# Side-chain changes in a minibinder against a Geoglobus rubrerythrin domain

The surface covered by this binder, on a rubrerythrin diiron-binding domain-containing protein from Geoglobus, was largely helical, with hydrophobic patches among lysines and acidic residues. The 93-residue minibinder met it with its third and fourth helices. All structures and outcomes were computed, by comparing predicted interfaces, and none was measured.

Target sequence: MGGEVNRKMVINEEVLAHLIEKAIKIEESNVNMLLKLFMAEDDENGRRILYDLLRDSELHKTKLIECLKGLKGSKIPEPDLTKHYDFEEMFYAEKAAILRKIKVVLRDYYRYLLEDLKRADVEKEIDPAVTKRVIPCLEFLVEEKERHVRLVSEVWKAY

Starting binder: MDLIEEAIDRLEDMLDDDDDGAEEFLEELERERKKRNNPDFVAAVFLAVEGADEFVELRRKRKSGKNVDDTEFDEAPYSLELLIRLIRRLFRE

The two are predicted to dock like this:
């Protein structure tokens, strides 16, 4: 089995930067998907929820970019306008289920990063000043994604 | 759903192998997504594409002789591996 032995590699500042950069890209793709869904949405309550998710996801990107600054090897990702996620023609229940699952995965992505950053041996690889700055950002993002999961689950109705 | 499990298994194999068929595999996933009206599979494909796209692009660039940052190349598997694990967890729960 080799549980802890298999996890001897400790996250370092470059891997942390990479994982944050990927999260920024996923949030950007999610924003693009939400924008398309918002533009196609005729229901006022649906539009409001989609706008709130869109606005929040832009804020979450900004927080991730702030956390990325100063990390060794970091690069602020550029938007990839060529990516297309063509889900806007689905029924409301299907859209909600897709969005919910994406939010669950993002929440768990941030939780896994948090767990790695809170390991006792992380200080050998990452400056404590960096972890002190990044941990609260990830804790905020976990709470936000939990809220988004509930929001998506509670307010869209199958029509 | 056998296809979702197969797709995830192939993504894990990509982490270990230098597979030339990675771009075609991602395109196959998108085609299968459009054939299936299944929210679980659509969400899985969204996340798989996001996890694998840079990994596949960096490997393609290296094979074509283009300059690839060794650090980026070595790090790309970390995010893909994490996303694969989370996708598997999502569909087992």
């Amino acid at each position: 089995m080799g549980g802890e032995v298999n996890r001897k590699m400790v996250i370092n500042e470059e891997v942390l930067a990479h994982l944050i950069e990927k999260a920024i890209k996923i949030e950007e793709s999610n924003v693009n998907m939400l924008l398309k869904l918002f533009m196609a949405e005729d229901d006022e309550n649906g539009r409001r929820i989609l706008y709130d998710l869109l606005r929040d996801s832009e804020l979450h990107k900004t927080k991730l970019i702030e956390c990325l600054k100063g990390l060794k090897g970091s690069k602020i990702p550029e938007p990839d306008l060529t990516k297309h996620y063509d889900f806007e023609e689905m029924f409301y229940a299907e859209k909600a289920a897709i969005l919910r699952k994406i939010k669950v995965v993002l929440r768990d992505y941030y939780r896994y990063l948090l767990e790695d950053l809170k390991r006792a041996d992380v200080e050998k690889e990452i400056d404590p000043a960096v972890t002190k700055r990044v941990i609260p950002c990830l804790e905020f993002l976990v709470e936000e994604k939990e809220r988004h999961v509930r929001l998506v689950s509670e307010v869209w109705k199958a029509y | 759903m056998d296809l979702i499990e197969e797709a995830i298994d192939r993504l894990e194999d990509m982490l270990d192998d230098d597979d030339d068929g990675a771009e075609e595999f991602l395109e196959e996933l998108e085609r299968e997504r459009k054939k299936r009206n299944n929210p679980d599979f659509v969400a899985a494909v969204f996340l798989a594409v996001e996890g694998a796209d840079e990994f596949v692009e960096l490997r393609r660039k290296r094979k074509s002789g283009k300059n690839v940052d060794d650090t980026e190349f070595d790090e790309a598997p970390y995010s893909l591996e994490l996303l694969i694990r989370l996708i598997r967890r999502l569909f087992r729960e």

## L86Q

Binder Leu86, in helix 4, packed against target Val105, Asp108, Tyr109 and Tyr112. With L86Q, predicted association deteriorated sharply. No reliable complex emerged, perhaps because a polar amide replaced leucine on a mostly hydrophobic patch. The starting design stayed.

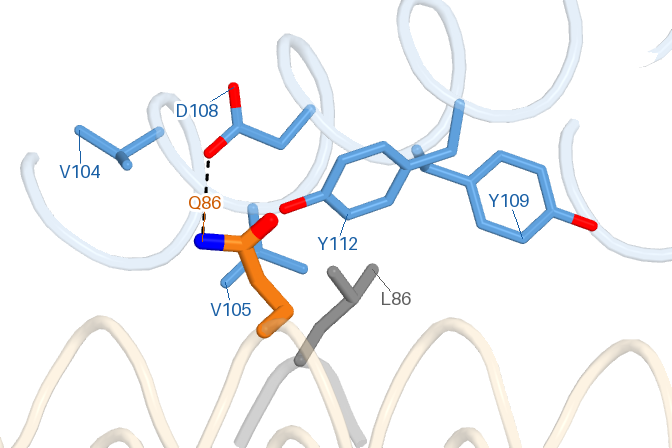
L86Q near target Val105, Asp108, Tyr109 and Tyr112, with the old side chain gray, the new one orange and target residues blue. Throughout, dashed lines are the polar contacts of just the one model drawn; some don't hold up in repeat predictions, and the text doesn't count them.

## E81I

Binder Glu81, in helix 4, had no steady target contact. The modelled consequence of E81I was a loss in binding. Isoleucine reached target Arg7 and Met9, but binder Arg85 left target Tyr112. An acid may suit the neighbourhood of that target arginine better, and the change was dropped.

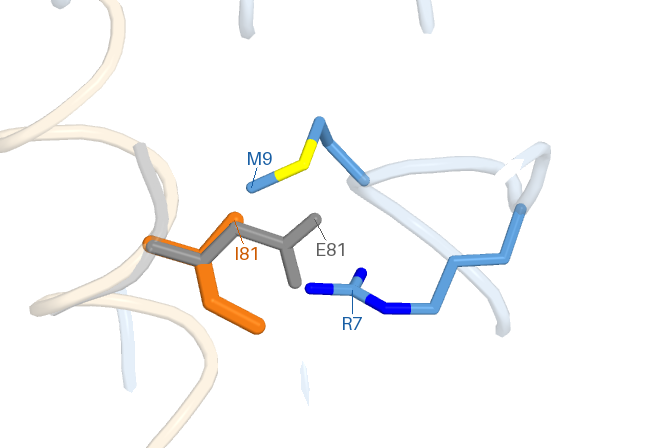
E81I with target Arg7 and Met9.

## N37R and E50D

The binder's loop residue Asn37 made no regular contact. Its Glu50, in helix 3, hydrogen-bonded to target Lys22, Ser29 and Tyr85, packed on Ile26 and formed a salt bridge with Lys83. This mutant was expected to bind far less avidly than the starting design and was discarded. Its placement was uncertain. Aspartate may be too short for that network, though the two changes were not separated here.

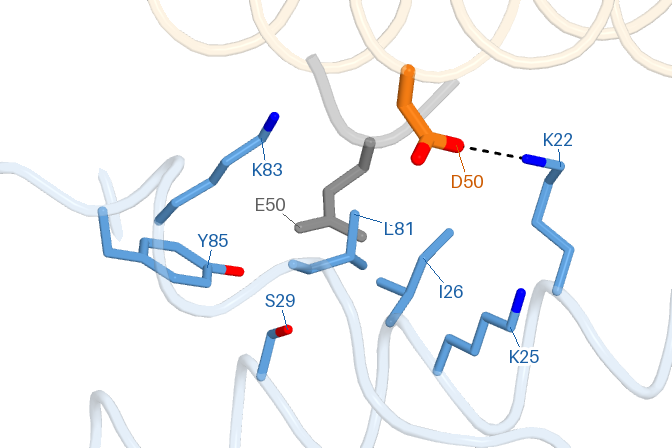
E50D among target Lys22, Ile26, Ser29, Lys83 and Tyr85.

## L47F and Y78I

Binder Leu47, in helix 3, touched target Val105, while Tyr78, in helix 4, lay on target Met9 and Val15. Predicted affinity stayed about level, so neither change was kept. Phenylalanine added target Ile102 and Leu106, isoleucine retained the tyrosine's partners, and binder Arg85 lost target Tyr112. Both replacements may have been tolerated, or their effects may have cancelled.

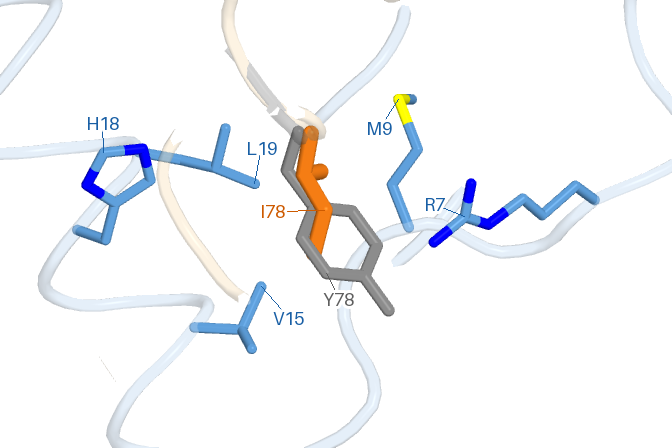
Y78I beside target Met9, Val15, His18 and Leu19.

## N37R

Binder Asn37, without a steady partner, was now changed alone. With N37R, modelled association weakened, and the starting design remained. Arginine touched target Glu94 and binder Arg89 paired with target Asp108, but binder Ala43 and Leu90 lost target Lys101, possibly outweighing those additions. The milder decline suggested that E50D had contributed to the earlier large one.

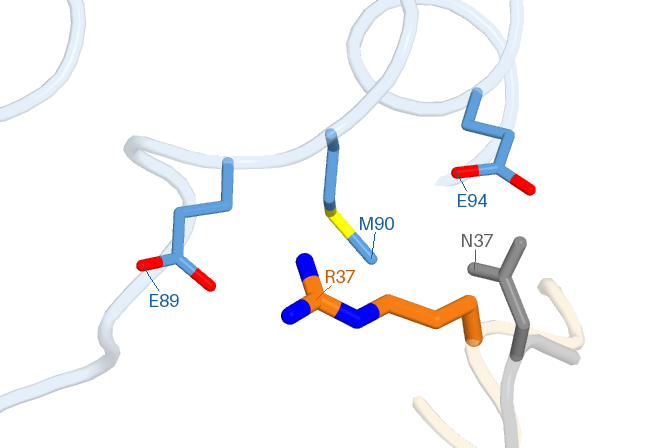
N37R near target Glu89, Met90 and Glu94.

## Y78N

Binder Tyr78 rested on target Met9 and Val15. Y78N brought a large predicted loss in complex formation and was rejected. The model found no dependable arrangement. A small polar side chain probably covered these nonpolar residues poorly.

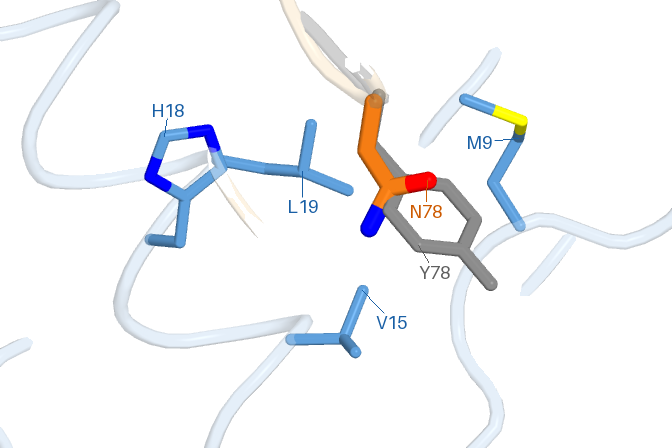
Y78N with target Met9, Val15, His18 and Leu19.

## L90I

Binder Leu90, late in helix 4, packed against target Lys101 and Val105. The L90I mutant was predicted to bind much less avidly and was set aside. No convincing complex formed. Isoleucine is equally hydrophobic but branches closer to the backbone, which may have spoiled the fit or the helix.

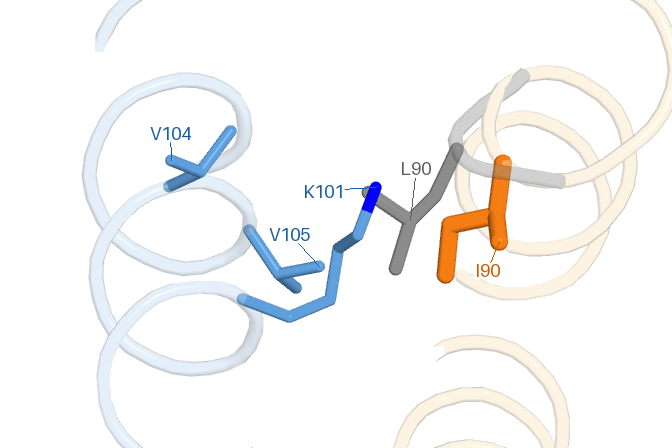
L90I facing target Lys101, Val104 and Val105.

## D53Q and S79D

Binder Asp53, in helix 3, formed salt bridges with target Lys22 and Lys83. Binder Ser79, in helix 4, hydrogen-bonded to target His18 and touched Lys22. Computed affinity fell steeply, and neither change was retained. With no trustworthy pose, either the lost charge pairing or a carboxylate crowded into the serine's place could have been responsible.

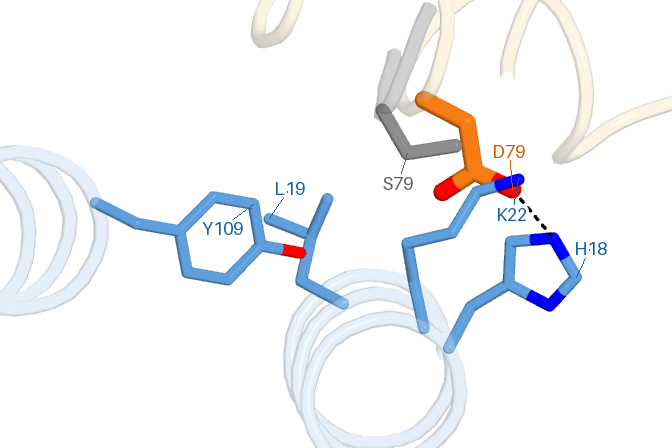
S79D near target His18, Leu19, Lys22 and Tyr109.

## Y78L

Binder Tyr78 still covered target Met9 and Val15. With Y78L, predicted association improved, making this the best design so far. Leucine kept target Val15, while binder Leu82 picked up target Met9, Leu47 reached target Ile102, and Arg85 hydrogen-bonded to target Tyr112. A smaller side chain that remained hydrophobic, unlike asparagine, may have let the helices settle more snugly.

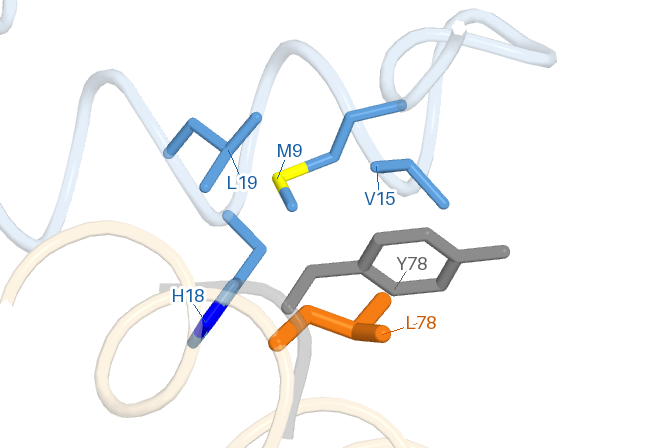
Y78L against target Met9, Val15, His18 and Leu19.

## T71N

Binder Thr71, in helix 4, had no consistent target partner. T71N made no appreciable difference to modelled binding and was not adopted. Asparagine likewise stayed clear of the target, which probably explained the tolerance, although binder Pro39 lost target Ala97.

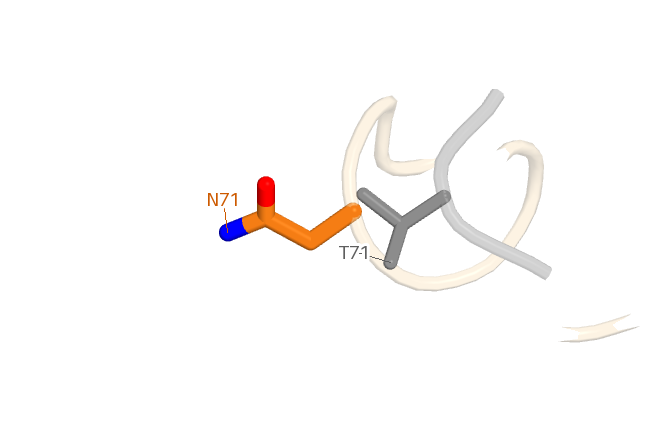
T71N, with no target residue close enough to be drawn.

## E54A

Binder Glu54, in helix 3, formed a salt bridge with target Lys25. The E54A mutant was expected to bind far less avidly than the best design so far and was abandoned. It could not be placed reliably. Alanine cannot pair with lysine, so this charge interaction may have been important.

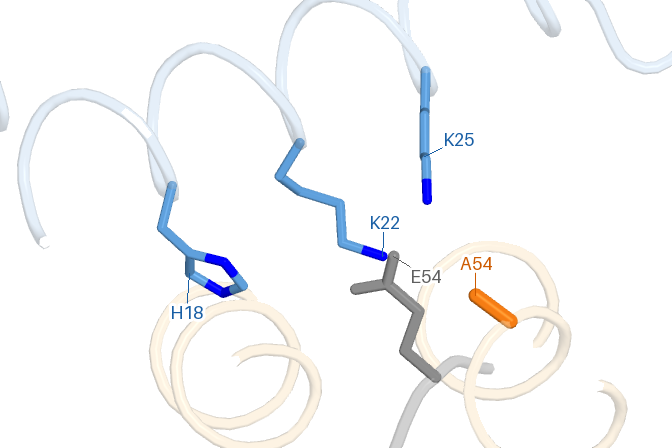
E54A near target His18, Lys22 and Lys25.

## N37R with Leu78 present

Binder Asn37 now grazed target Tyr92 and Ala93. With N37R, predicted affinity rose, and the mutant became the best design so far. Arginine only brushed target Glu89 and Met90, too little to explain the gain. The same change had hurt the starting design, so its effect apparently depended on the rest of the binder.

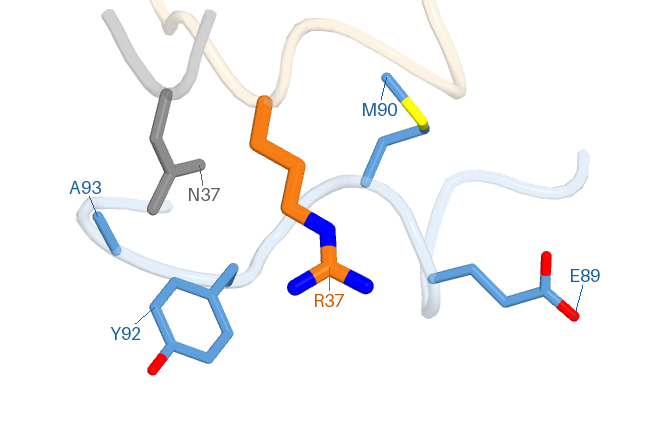
N37R beside target Glu89, Met90, Tyr92 and Ala93.

## E72M and R89M

In helix 4, binder Glu72 and Arg89 formed salt bridges with target Lys75 and Asp108, respectively. With both changed to methionine, modelled association deteriorated greatly, and the pair was dropped. No credible complex remained. Uncharged methionine could preserve neither bridge, but the individual costs were unknown.

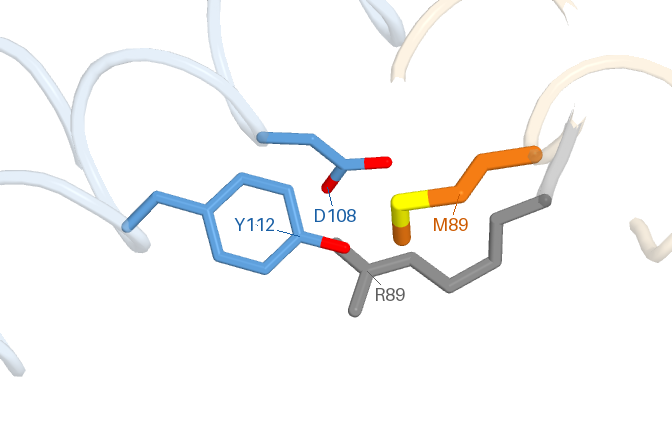
R89M with target Asp108 and Tyr112.

## L86Q with Arg37 and Leu78 present

Binder Leu86 now contacted target Val105, Asp108 and Tyr109. The computed consequence of L86Q was a large loss in binding, so leucine stayed. Glutamine touched only target Asp108, suggesting that hydrophobic packing had been surrendered without compensation.

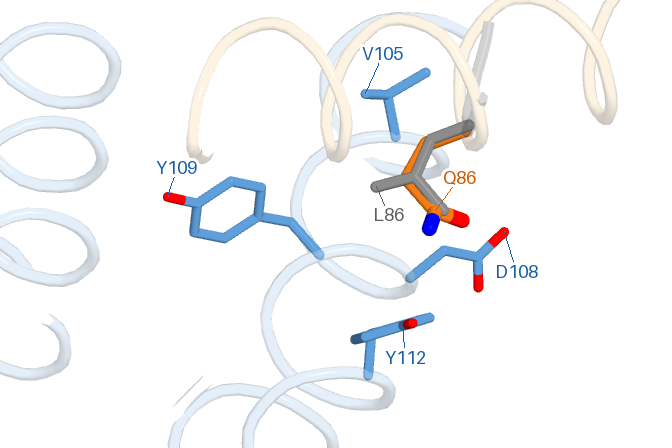
L86Q facing target Val105, Asp108, Tyr109 and Tyr112.

## A76D

Binder Ala76, in helix 4, lightly touched target His18. The A76D mutant was predicted to bind much less avidly and was not kept. Its pose was unreliable. A larger, charged group may have been hard to accommodate beside the histidine.

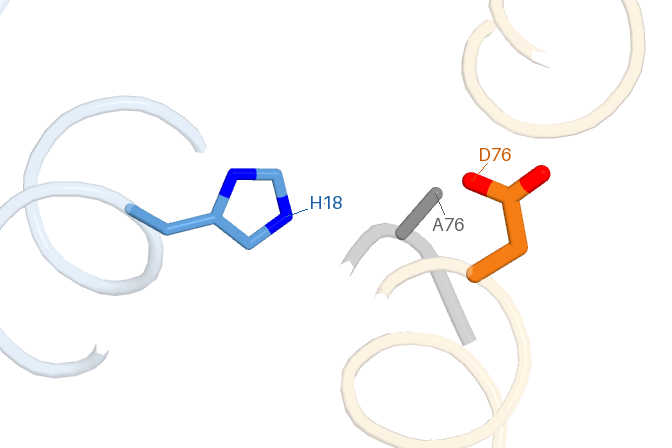
A76D next to target His18.

## D40N and L86Q

Binder Asp40, in helix 3, packed and formed a salt bridge with target Lys101, while binder Leu86 lay on target Val105, Asp108 and Tyr109. Predicted affinity improved, and both changes entered the best design so far.

Asn40 kept the packing and hydrogen-bonded to the lysine, while Gln86 again touched only target Asp108. Binder Ile4, Pro39 and Ile87 gained target Met90, Lys101 and Val105, respectively. Binder Ala43 lost target Ile98 and Lys101, and Glu72 lost its salt bridge. Since L86Q alone had hurt this same design, D40N apparently made the difference, perhaps through repacking, but it was never tried by itself.

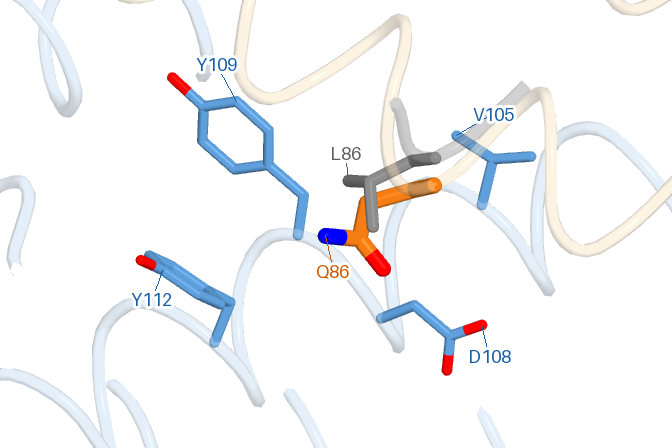
L86Q amid target Val105, Asp108, Tyr109 and Tyr112.

## L82I

Binder Leu82, in helix 4, packed against target Tyr109, Tyr112 and Leu113. With L82I, modelled association worsened greatly, and leucine was retained. Isoleucine kept both tyrosines and reached target Met9 and Leu19 but lost Leu113, while binder Ser79 stopped packing on target His18. The altered branching probably disturbed a close fit.

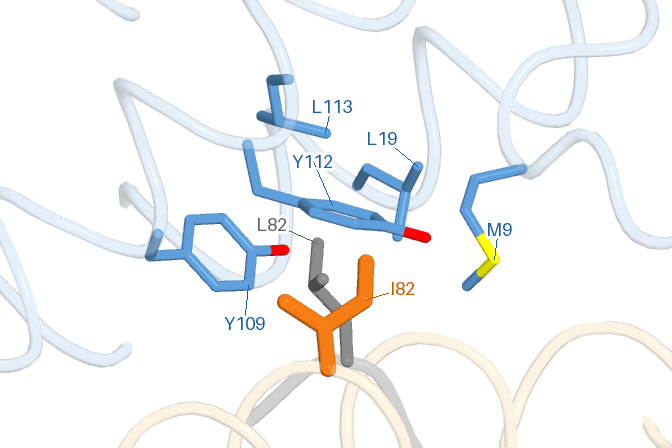
L82I among target Met9, Leu19, Tyr109, Tyr112 and Leu113.

## The final design

The best design overall carried N37R, D40N, Y78L and L86Q. It was predicted to bind far better than the start, with a confidently modelled interface.

Final binder: MDLIEEAIDRLEDMLDDDDDGAEEFLEELERERKKRRNPNFVAAVFLAVEGADEFVELRRKRKSGKNVDDTEFDEAPLSLELLIRQIRRLFRE

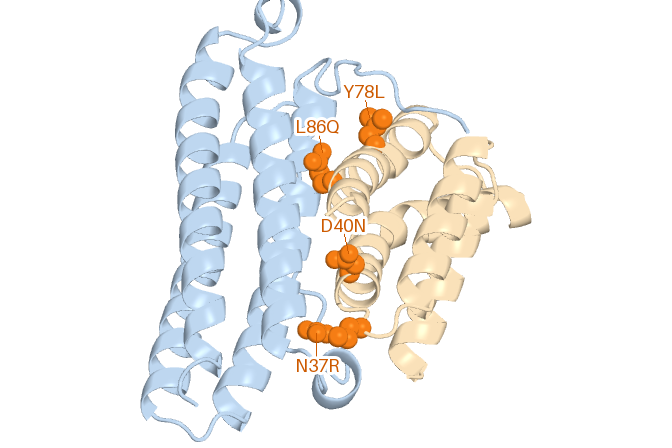
The final complex, with the target pale blue, the binder pale orange and side chains that differ from the start as orange spheres.

## What this target wants

The predictions favored well-fitted hydrophobic side chains on binder helix 4: leucine at 78 against target Met9 and Val15, at 82 against Tyr109, Tyr112 and Leu113, and at 90 against Lys101 and Val105. Binder Phe46 and Leu83, never varied, supplied further packing, as did Leu47.

They also favored keeping complementary charges: binder Glu50 and Asp53 toward target Lys83 and Lys22, Glu54 toward Lys25, Glu81 toward Arg7, and Arg89 toward Asp108. The evidence for positions 50, 53 and 89 came only from paired changes. Small side chains, Ala76 and probably Ser79, suited the approach to target His18.

The models argued against isoleucine at binder positions 81, 82 and 90, asparagine at 78, alanine at 54 and aspartate at 76. Arg37, which finally paired with target Glu94, was favored only once Leu78 was present, and Gln86 only alongside Asn40, so neither should be copied in isolation.